Designing a minibinder for a PaaI family thioesterase

An arginine on the target's C-terminal tail offers a binder both a long side chain to lean on and a charged tip that donates hydrogen bonds. The target is a PaaI family thioesterase from Sulfuritalea sp., and the binder is a helical protein of 94 residues. Every structure and binding effect described here is computed, not measured.

Target sequence: MTNDIPEGFKPLKRGGGYLTSLGPWYYRIDASKGGERGQMVLAIRVEDRHTNIRHIAHGGFLVSMFDTALGIVVSSSKEPPQPIVTVSLTTNFVSGAEPGDWVEAHVDLDRMGGRLAYASCTLVCGERVIMTGTGVFALMKPAVPKERTDG

Starting binder: GKQTEKEFLEVLKLIHQNKGKKALKAWKKLEPKLEEVKEEFRKNKTADNIDRIYNISYIEYWVIEFLAADPKELPMTDEIFEMLKSILEDVFAN

Folding the sequences together gives this model.
């Protein structure tokens, strides 16, 4: 099995310590979604370290990918990005992912309301569905830079 | 171009060094220049240019968050600084 990255994907450099520890992550822009802004498709090649004792991708790893993909699409639907926090995730573990599988997260932004955003996500490996579900995100007030008097 | 990249990097460095007053001043000068850069990318909506806009906006988001926050609550760590610097380099690379 080669570590080939499908055409169009780039290494994702975003994230904090937790997300980076699960990487390397990859992404591409899907111009067919998100209107003129396009939309990110998050992806990863599953490795042995992502697996549970039965040697399939850990459910928590899949949920971490799921939450991240949803959050990126919701936050980046605005410019500047909309600050958010996860309120709920509902997931269905449809089939396992194994080491060597290229898994992609495909998000549909269902609604940007006044206080909440709703989005759906499917994790796939080729035609095989790994996970389906939805997320609800609270829309946080944008930060405002502070005037400072200290040095 | 290269001047805008340098100015953006300087803002990141100032935040990283906890020089919030200087960082805010530099940010206010830079912000309108970044809007011009993004507008030029919007005129040619290739996948790469859309990605560049996303990456600029991601760094802007974190700059605004750091400038809004108490440094004791949200410091720009070495890891975050290097991440943002690397993304910035990609935006202006050919």
């Amino acid at each position: 099995m080669t570590n080939d990255i499908p055409e169009g994907f780039k290494p994702l450099k975003r994230g904090g310590g937790y997300l980076t520890s699960l990487g390397p992550w990859y992404y591409r822009i899907d111009a067919s979604k998100g209107g003129e802004r396009g939309q990110m498709v998050l992806a990863i090649r599953v490795e042995d370290r992502h697996t549970n004792i039965r040697h399939i991708a850990h459910g928590g790893f899949l949920v971490s990918m799921f939450d991240t993909a949803l959050g990126i699409v919701v936050s980046s639907s605005k410019e500047p990005p909309q600050p958010i926090v996860t309120v709920s995730l509902t997931t269905n573990f449809v089939s396992g992912a194994e080491p060597g599988d290229w898994v992609e997260a495909h998000v549909d932004l269902d609604r940007m309301g006044g206080r909440l955003a709703y989005a759906s996500c499917t994790l796939v490996c080729g035609e095989r569905v790994i996970m389906t579900g939805t997320g609800v995100f609270a829309l946080m007030k944008p930060a405002v830079p502070k005037e400072r008097t200290d040095g | 171009g290269k001047q805008t990249e340098k100015e953006f990097l300087e803002v990141l460095k100032l935040i990283h060094q906890n020089k919030g007053k200087k960082a805010l001043k530099a940010w206010k000068k830079l912000e309108p220049k970044l809007e011009e850069v993004k507008e030029e990318f919007r005129k040619n909506k290739t996948a790469d240019n859309i990605d560049r806009i996303y990456n600029i906006s991601y760094i802007e988001y974190w700059v605004i968050e750091f400038l809004a926050a108490d440094p004791k609550e949200l410091p720009m760590t070495d890891e975050i600084f290097e991440m943002l610097k690397s993304i910035l380099e990609d935006v202006f690379a050919n």

Each round mutates the reference, meaning the best binder so far, beginning with the starting sequence. Mutated residues always belong to the binder.

1. Would glutamate 65 to aspartate with isoleucine 87 to valine be a gain or a loss for binding? Glu65 grazes target Ala143, and Ile87 rests on target Lys13. A predicted loss. Both shorter side chains keep those contacts, so the contacts do not explain the result.

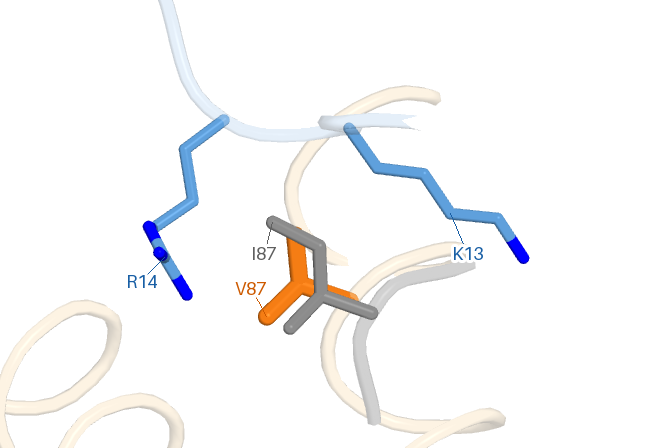
Isoleucine 87 to valine, with the old side chain gray, the new one orange, and target Lys13 and Arg14 blue. Each close-up shows one of several predicted models, with close polar atoms joined by dashes; the text follows the consensus of the predictions, so the two can differ.

2. Glu65 lies just within reach of target Ala143, and the Ala69 backbone hydrogen-bonds to target Arg148. What would you anticipate from glutamate 65 to valine with alanine 69 to glutamate? A steep decline in predicted binding. That hydrogen bond disappears, and binder Ile64 leaves target Ala143 and Pro145 for Pro80, suggesting a disturbed hold on the tail.

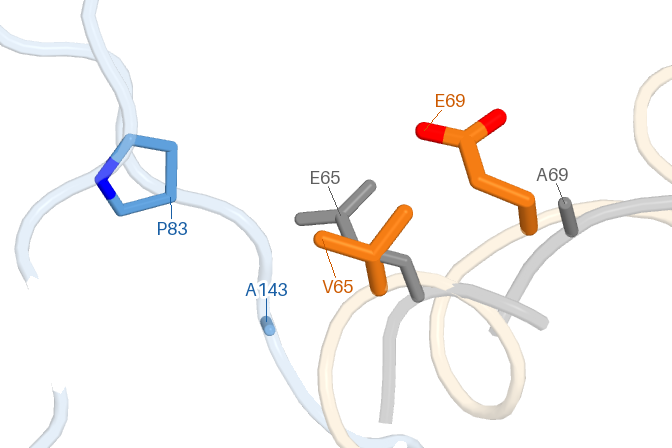
Alanine 69 to glutamate and glutamate 65 to valine, with target Pro83 and Ala143.

3. Asp51 forms a salt bridge with target Lys10 and a hydrogen bond with target Tyr27, while Ile53 and Pro71 brush target Glu79 and Arg148, respectively. With aspartate 51 to glutamate, isoleucine 53 to leucine and proline 71 to isoleucine, does predicted binding go down? Yes, it drops. Glu51 keeps its partners and the other two add packing, but binder Tyr54 shifts, losing hydrogen bonds to the target backbone at Arg37 and Gly38. That may outweigh the additions.

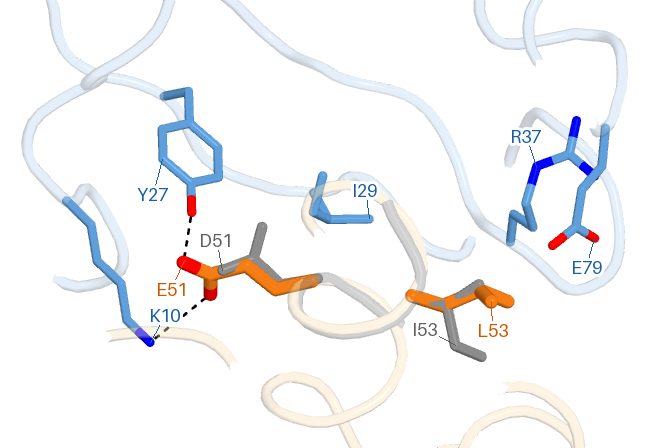
Aspartate 51 to glutamate and isoleucine 53 to leucine, with target Lys10, Tyr27, Arg37 and Glu79.

4. Is complex formation favored or disfavored by aspartate 51 to leucine with glutamate 65 to isoleucine? Asp51 engages target Lys10 and Tyr27, while Glu65 skims target Ala143. Strongly disfavored, the prediction says. No reliable bound arrangement emerges. Leucine cannot make either polar bond of Asp51, which may contribute.

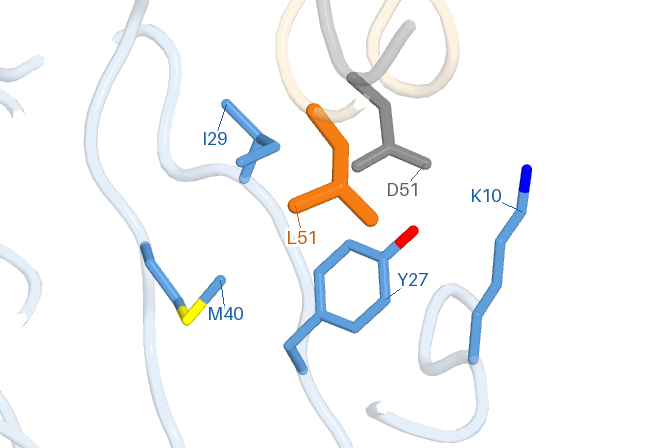
Aspartate 51 to leucine, with target Lys10, Tyr27, Ile29 and Met40.

5. Arg42 pairs with target Glu79, and Leu67 lies against target Pro145 while its backbone bonds to target Lys146 and Arg148. Would arginine 42 to lysine with leucine 67 to lysine be a gain or a loss? A large predicted loss. Lys42 finds no lasting partner and Lys67 only brushes the tail, so either lost anchor could be responsible.

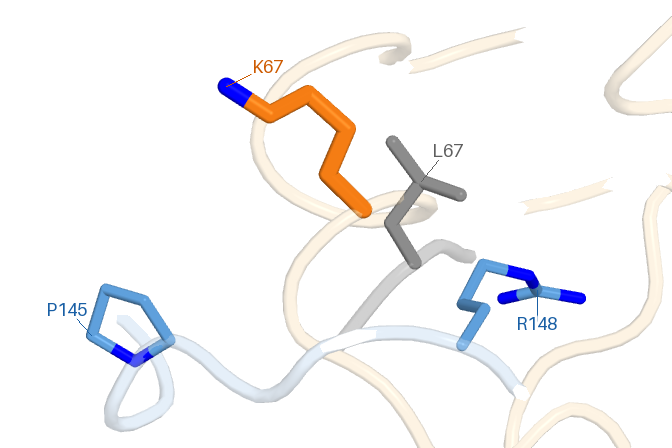
Leucine 67 to lysine, with target Pro145 and Arg148.

6. What would you expect from aspartate 51 to leucine with tyrosine 54 to alanine? Asp51 bonds to target Lys10 and Tyr27; Tyr54 lies against target Ile29 and Arg37 and hydrogen-bonds to the target backbone. A sharp computed decline. The binder cannot be placed with confidence, plausibly because an aromatic ring and neighboring polar bonds vanish together.

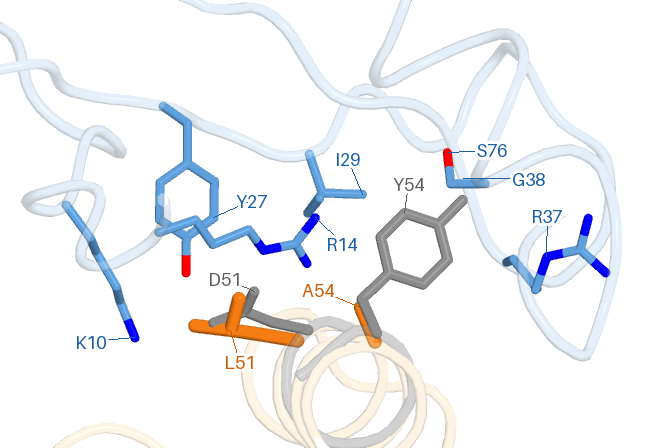
Tyrosine 54 to alanine and aspartate 51 to leucine, with target Lys10, Tyr27, Ile29, Arg37 and Gly38.

7. Ala47 grazes target Ile29, Ile64 sits against target Ala143 and Pro145, and Ile87 meets target Lys13. With alanine 47 to arginine, isoleucine 64 to valine and isoleucine 87 to methionine, does modeled binding fall? Yes, steeply. No dependable structure results, so the effects of added bulk at 47, reduced bulk at 64 and reshaping at 87 remain unclear.

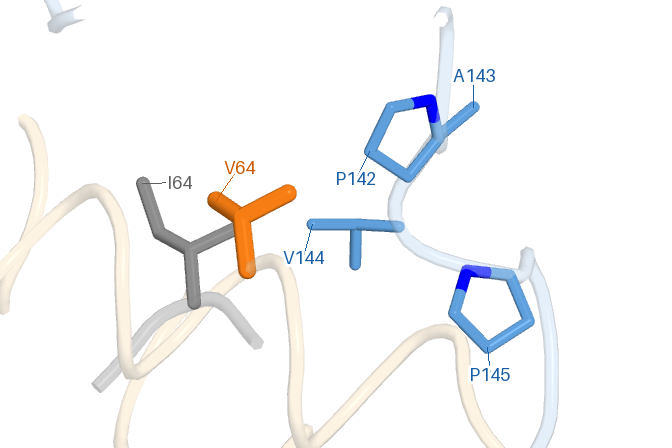
Isoleucine 64 to valine, with target Pro142, Ala143, Val144 and Pro145.

8. Ile50 contacts target Ile29, Asn55 skims target Arg14 and Tyr27, and Ser86 hydrogen-bonds to target Lys13. Do isoleucine 50 to glutamate, asparagine 55 to isoleucine and serine 86 to aspartate favor or disfavor the complex? They strongly disfavor it in the prediction. The binder's placement becomes uncertain; setting a charge against nonpolar target Ile29 is one possible cause.

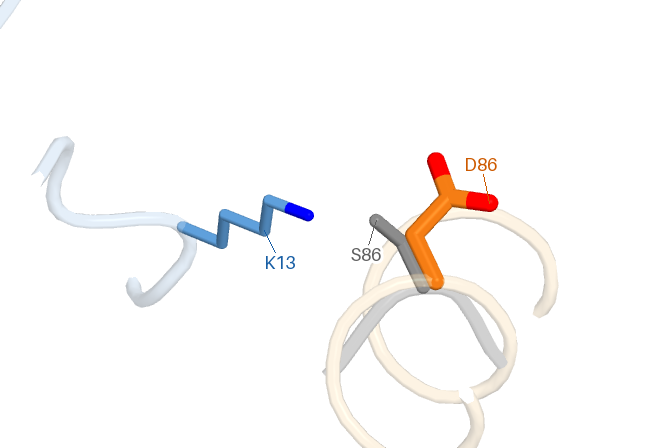
Serine 86 to aspartate, overlaid on the earlier design's pose, with target Lys13.

9. Ala68 nestles against target Ala143 and Val144, and Pro71 lightly touches target Arg148. Is alanine 68 to glutamine with proline 71 to lysine a gain or a loss? A loss in predicted binding. Gln68 meets target Pro145 instead, binder Leu67 loses its hold on target Pro145 and Lys146, and Lys71 finds no steady partner. Glutamine may be too large for this spot.

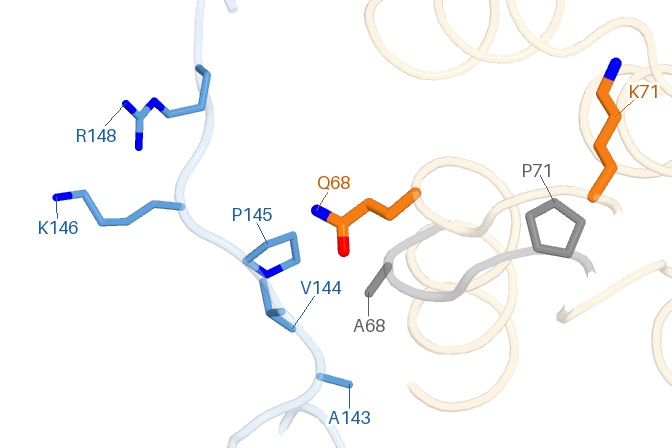
Alanine 68 to glutamine and proline 71 to lysine, with target Ala143 through Lys146 and Arg148.

10. Lys45 forms a salt bridge with target Glu36, and Asp51 bonds to target Lys10 and Tyr27. What would you anticipate from lysine 45 to arginine with aspartate 51 to serine? A predicted improvement, and both mutations enter the reference. Arg45 hydrogen-bonds to the target backbone at Gly35 and Glu36. Ser51 keeps the bond to target Tyr27 and adds packing against target Ile29, while binder Tyr54 picks up target Arg14 and Met40. A closer fit may repay the lost salt bridges, though neither mutation is tested alone.

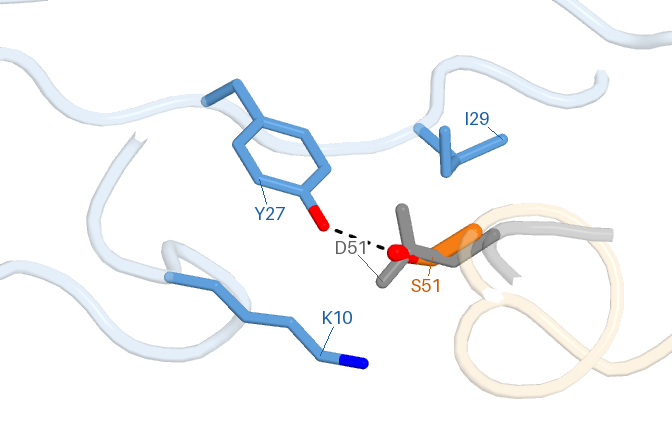
Aspartate 51 to serine, with target Lys10, Tyr27 and Ile29.

11. Leu24 leans on target Glu147, and Ile64 on target Ala143 and Pro145. With leucine 24 to lysine and isoleucine 64 to tryptophan, does predicted binding go down? Yes, it drops. Lys24 disengages, Trp64 moves onto target Pro80 and Val144, and binder Phe66 and Leu67 lose backbone hydrogen bonds to the tail. The bulky ring may push the tail out of position.

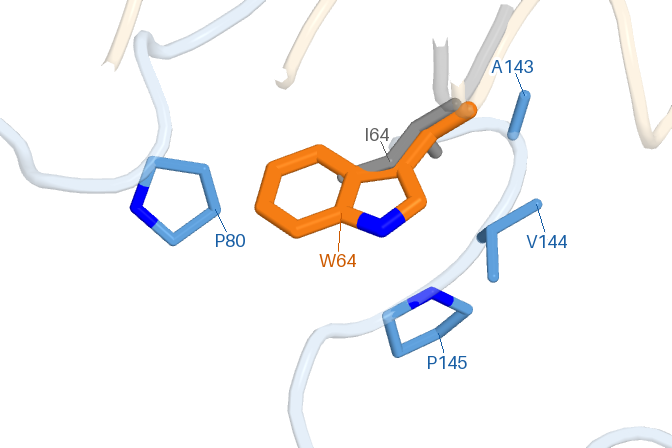
Isoleucine 64 to tryptophan, with target Pro80, Ala143, Val144 and Pro145.

12. Arg45 bonds to target Gly35 and Glu36, Glu65 grazes target Ala143, and Leu67 holds target Pro145 and Lys146. Is the complex favored or disfavored by arginine 45 to tyrosine, glutamate 65 to tryptophan and leucine 67 to isoleucine? Heavily disfavored, as computed. There is no trustworthy structure to explain why, although the large new rings may be hard to accommodate.

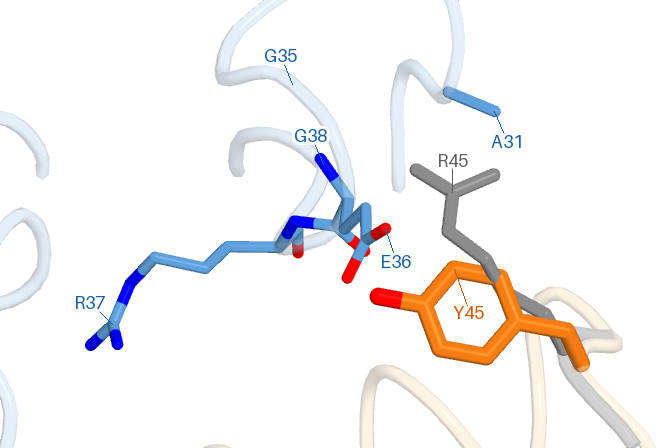
Arginine 45 to tyrosine, overlaid on the earlier design's pose, with target Gly35 through Gly38.

13. Would arginine 45 to alanine, aspartate 48 to arginine and leucine 67 to serine bring a gain or a loss? Arg45 meets target Gly35 and Glu36, Asp48 pairs with target Lys10, and Leu67 covers target Pro145. A large predicted loss. No convincing complex emerges. Arg48 would probably repel target Lys10, and the two small replacements offer less packing.

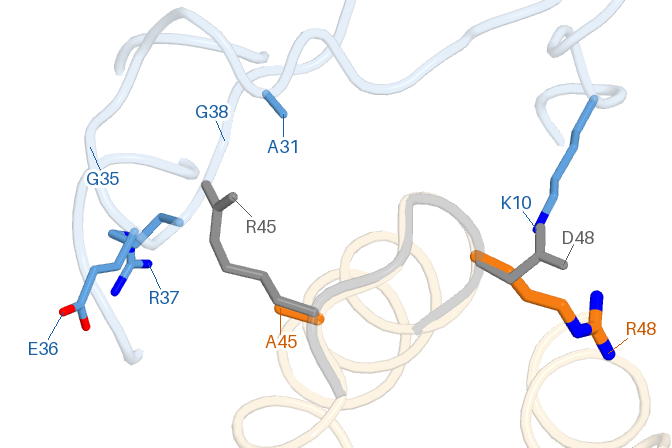
Arginine 45 to alanine and aspartate 48 to arginine, overlaid on the earlier design's pose, with target Lys10, Gly35 and Glu36.

14. Leu67 rests on target Pro145, while Ile87 and Asp90 both contact target Lys13, the latter through a salt bridge. What should follow from leucine 67 to aspartate, isoleucine 87 to valine and aspartate 90 to glutamate? A severe decline in expected binding. The bound geometry is unresolved, but aspartate is probably a poor partner for a nonpolar proline ring.

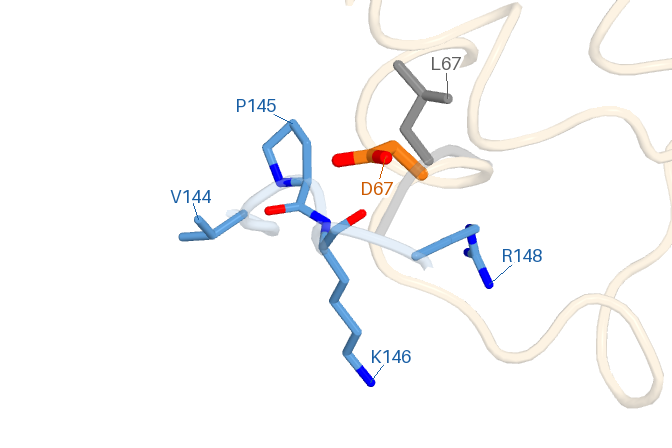
Leucine 67 to aspartate, overlaid on the earlier design's pose, with target Val144, Pro145, Lys146 and Arg148.

15. Tyr61 spans target Pro81 and Pro83, Leu67 holds target Pro145 and Lys146, and Ser86 bonds to target Lys13. With tyrosine 61 to tryptophan, leucine 67 to glutamate and serine 86 to aspartate, does predicted binding fall? Yes, by a wide margin. Asp86 gains a salt bridge and Glu67 keeps leucine's contacts, but Trp61 loses target Pro83 and binder Ala69 loses target Arg148. A poorer ring fit or the charge beside target Pro145 could be the cost.

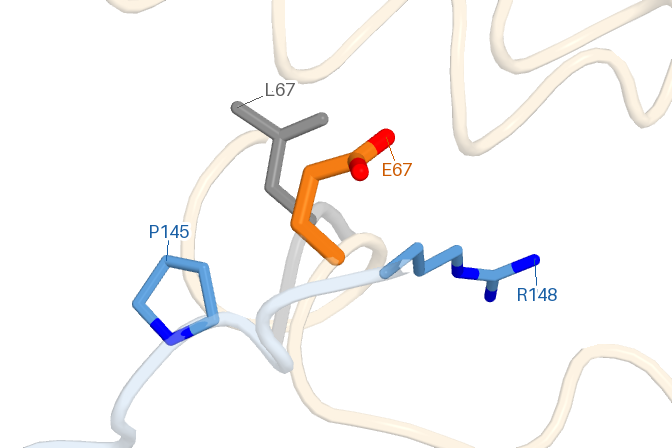
Leucine 67 to glutamate, with target Pro145 and Arg148.

16. Gln17, Lys19 and Pro75 have no lasting contact with the target. Is complex formation favored or disfavored by glutamine 17 to glutamate, lysine 19 to arginine and proline 75 to glutamate? Favored in the prediction, and all three join the reference. Arg19 reaches target Gly151, and binder Gly20 and Lys21 pair backbone to backbone with target Asp150. Securing the tail's tip may explain the gain, though no single mutation can claim it.

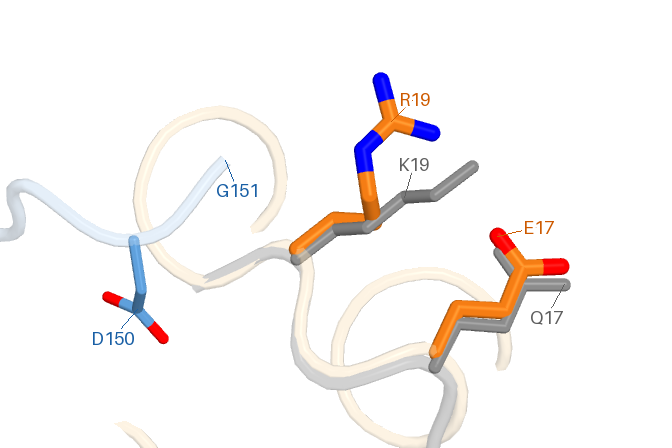
Lysine 19 to arginine and glutamine 17 to glutamate, with target Asp150 and Gly151.

17. Thr4 has no steady target partner, Arg19 touches target Gly151, and Ser57 hydrogen-bonds to target Glu79 while resting on target Pro81. Would threonine 4 to valine, arginine 19 to lysine and serine 57 to glycine be a gain or a loss? Neither one: predicted binding is about level, and the reference stays. Gly57 loses the hydrogen bond, and backbone bonds to the tail's tip disappear too, suggesting that these contacts are not essential.

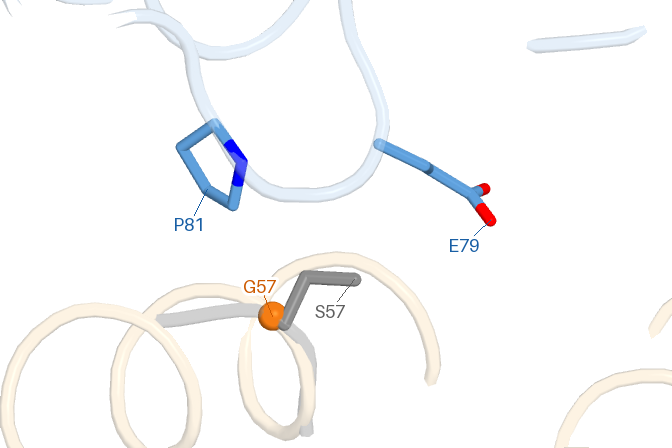
Serine 57 to glycine, with target Glu79 and Pro81.

18. What would you anticipate from threonine 4 to valine, arginine 19 to lysine and the binder's own glutamate 79 to serine? Of these, only Arg19 has a steady target contact, with Gly151. Essentially no predicted change, so the reference stays. Lys19 also reaches target Gly151, although binder Lys22 and Phe66 lose backbone hydrogen bonds. Position 19 seems to tolerate either basic residue.

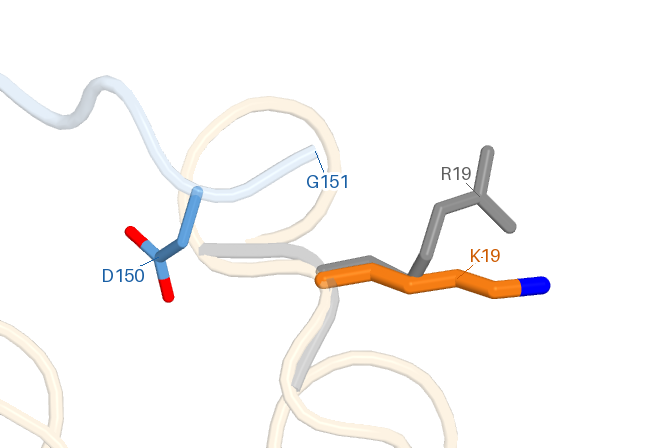
Arginine 19 to lysine, with target Asp150 and Gly151.

The best design comes from round 16 and is predicted to bind far better than the start. It carries glutamine 17 to glutamate, lysine 19 to arginine, lysine 45 to arginine, aspartate 51 to serine and proline 75 to glutamate.

Final binder: GKQTEKEFLEVLKLIHENRGKKALKAWKKLEPKLEEVKEEFRKNRTADNISRIYNISYIEYWVIEFLAADPKELEMTDEIFEMLKSILEDVFAN

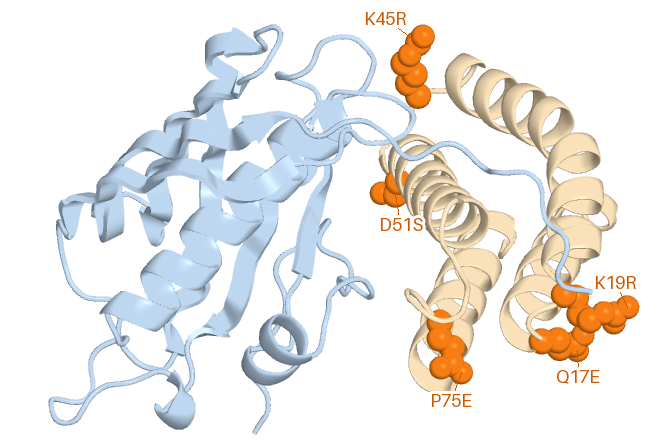
The final complex, with the target pale blue, the binder pale orange, and side chains that differ from the start as orange spheres.

Because every round combines mutations, preferences at single positions are inferences. The predictions favor an interface carried by the binder's third helix. At one end it wants acidic Asp48 facing target Lys10, nonpolar Ile50 on target Ile29, a small hydrogen-bonding residue at 51 for target Tyr27, and Tyr54 against target Ile29, Arg37 and Met40. Farther along, Tyr61 covers target Pro81 and Pro83, while nonpolar Ile64, Leu67 and small Ala68 fit target Ala143 through Pro145, with nearby backbone bonding to target Lys146 and Arg148.

Around that helix, the favored design sets Lys38 and Arg42 against target Glu79, Arg45 against target Glu36, Ser86, Ile87 and Asp90 around target Lys13, and residues 19 to 22 along the tail's tip. The predictions argue against combinations that put leucine at binder position 51, remove the ring at 54, reverse the charge at 48, add bulk at 64 or 68, or place charged or polar side chains at 50 or 67.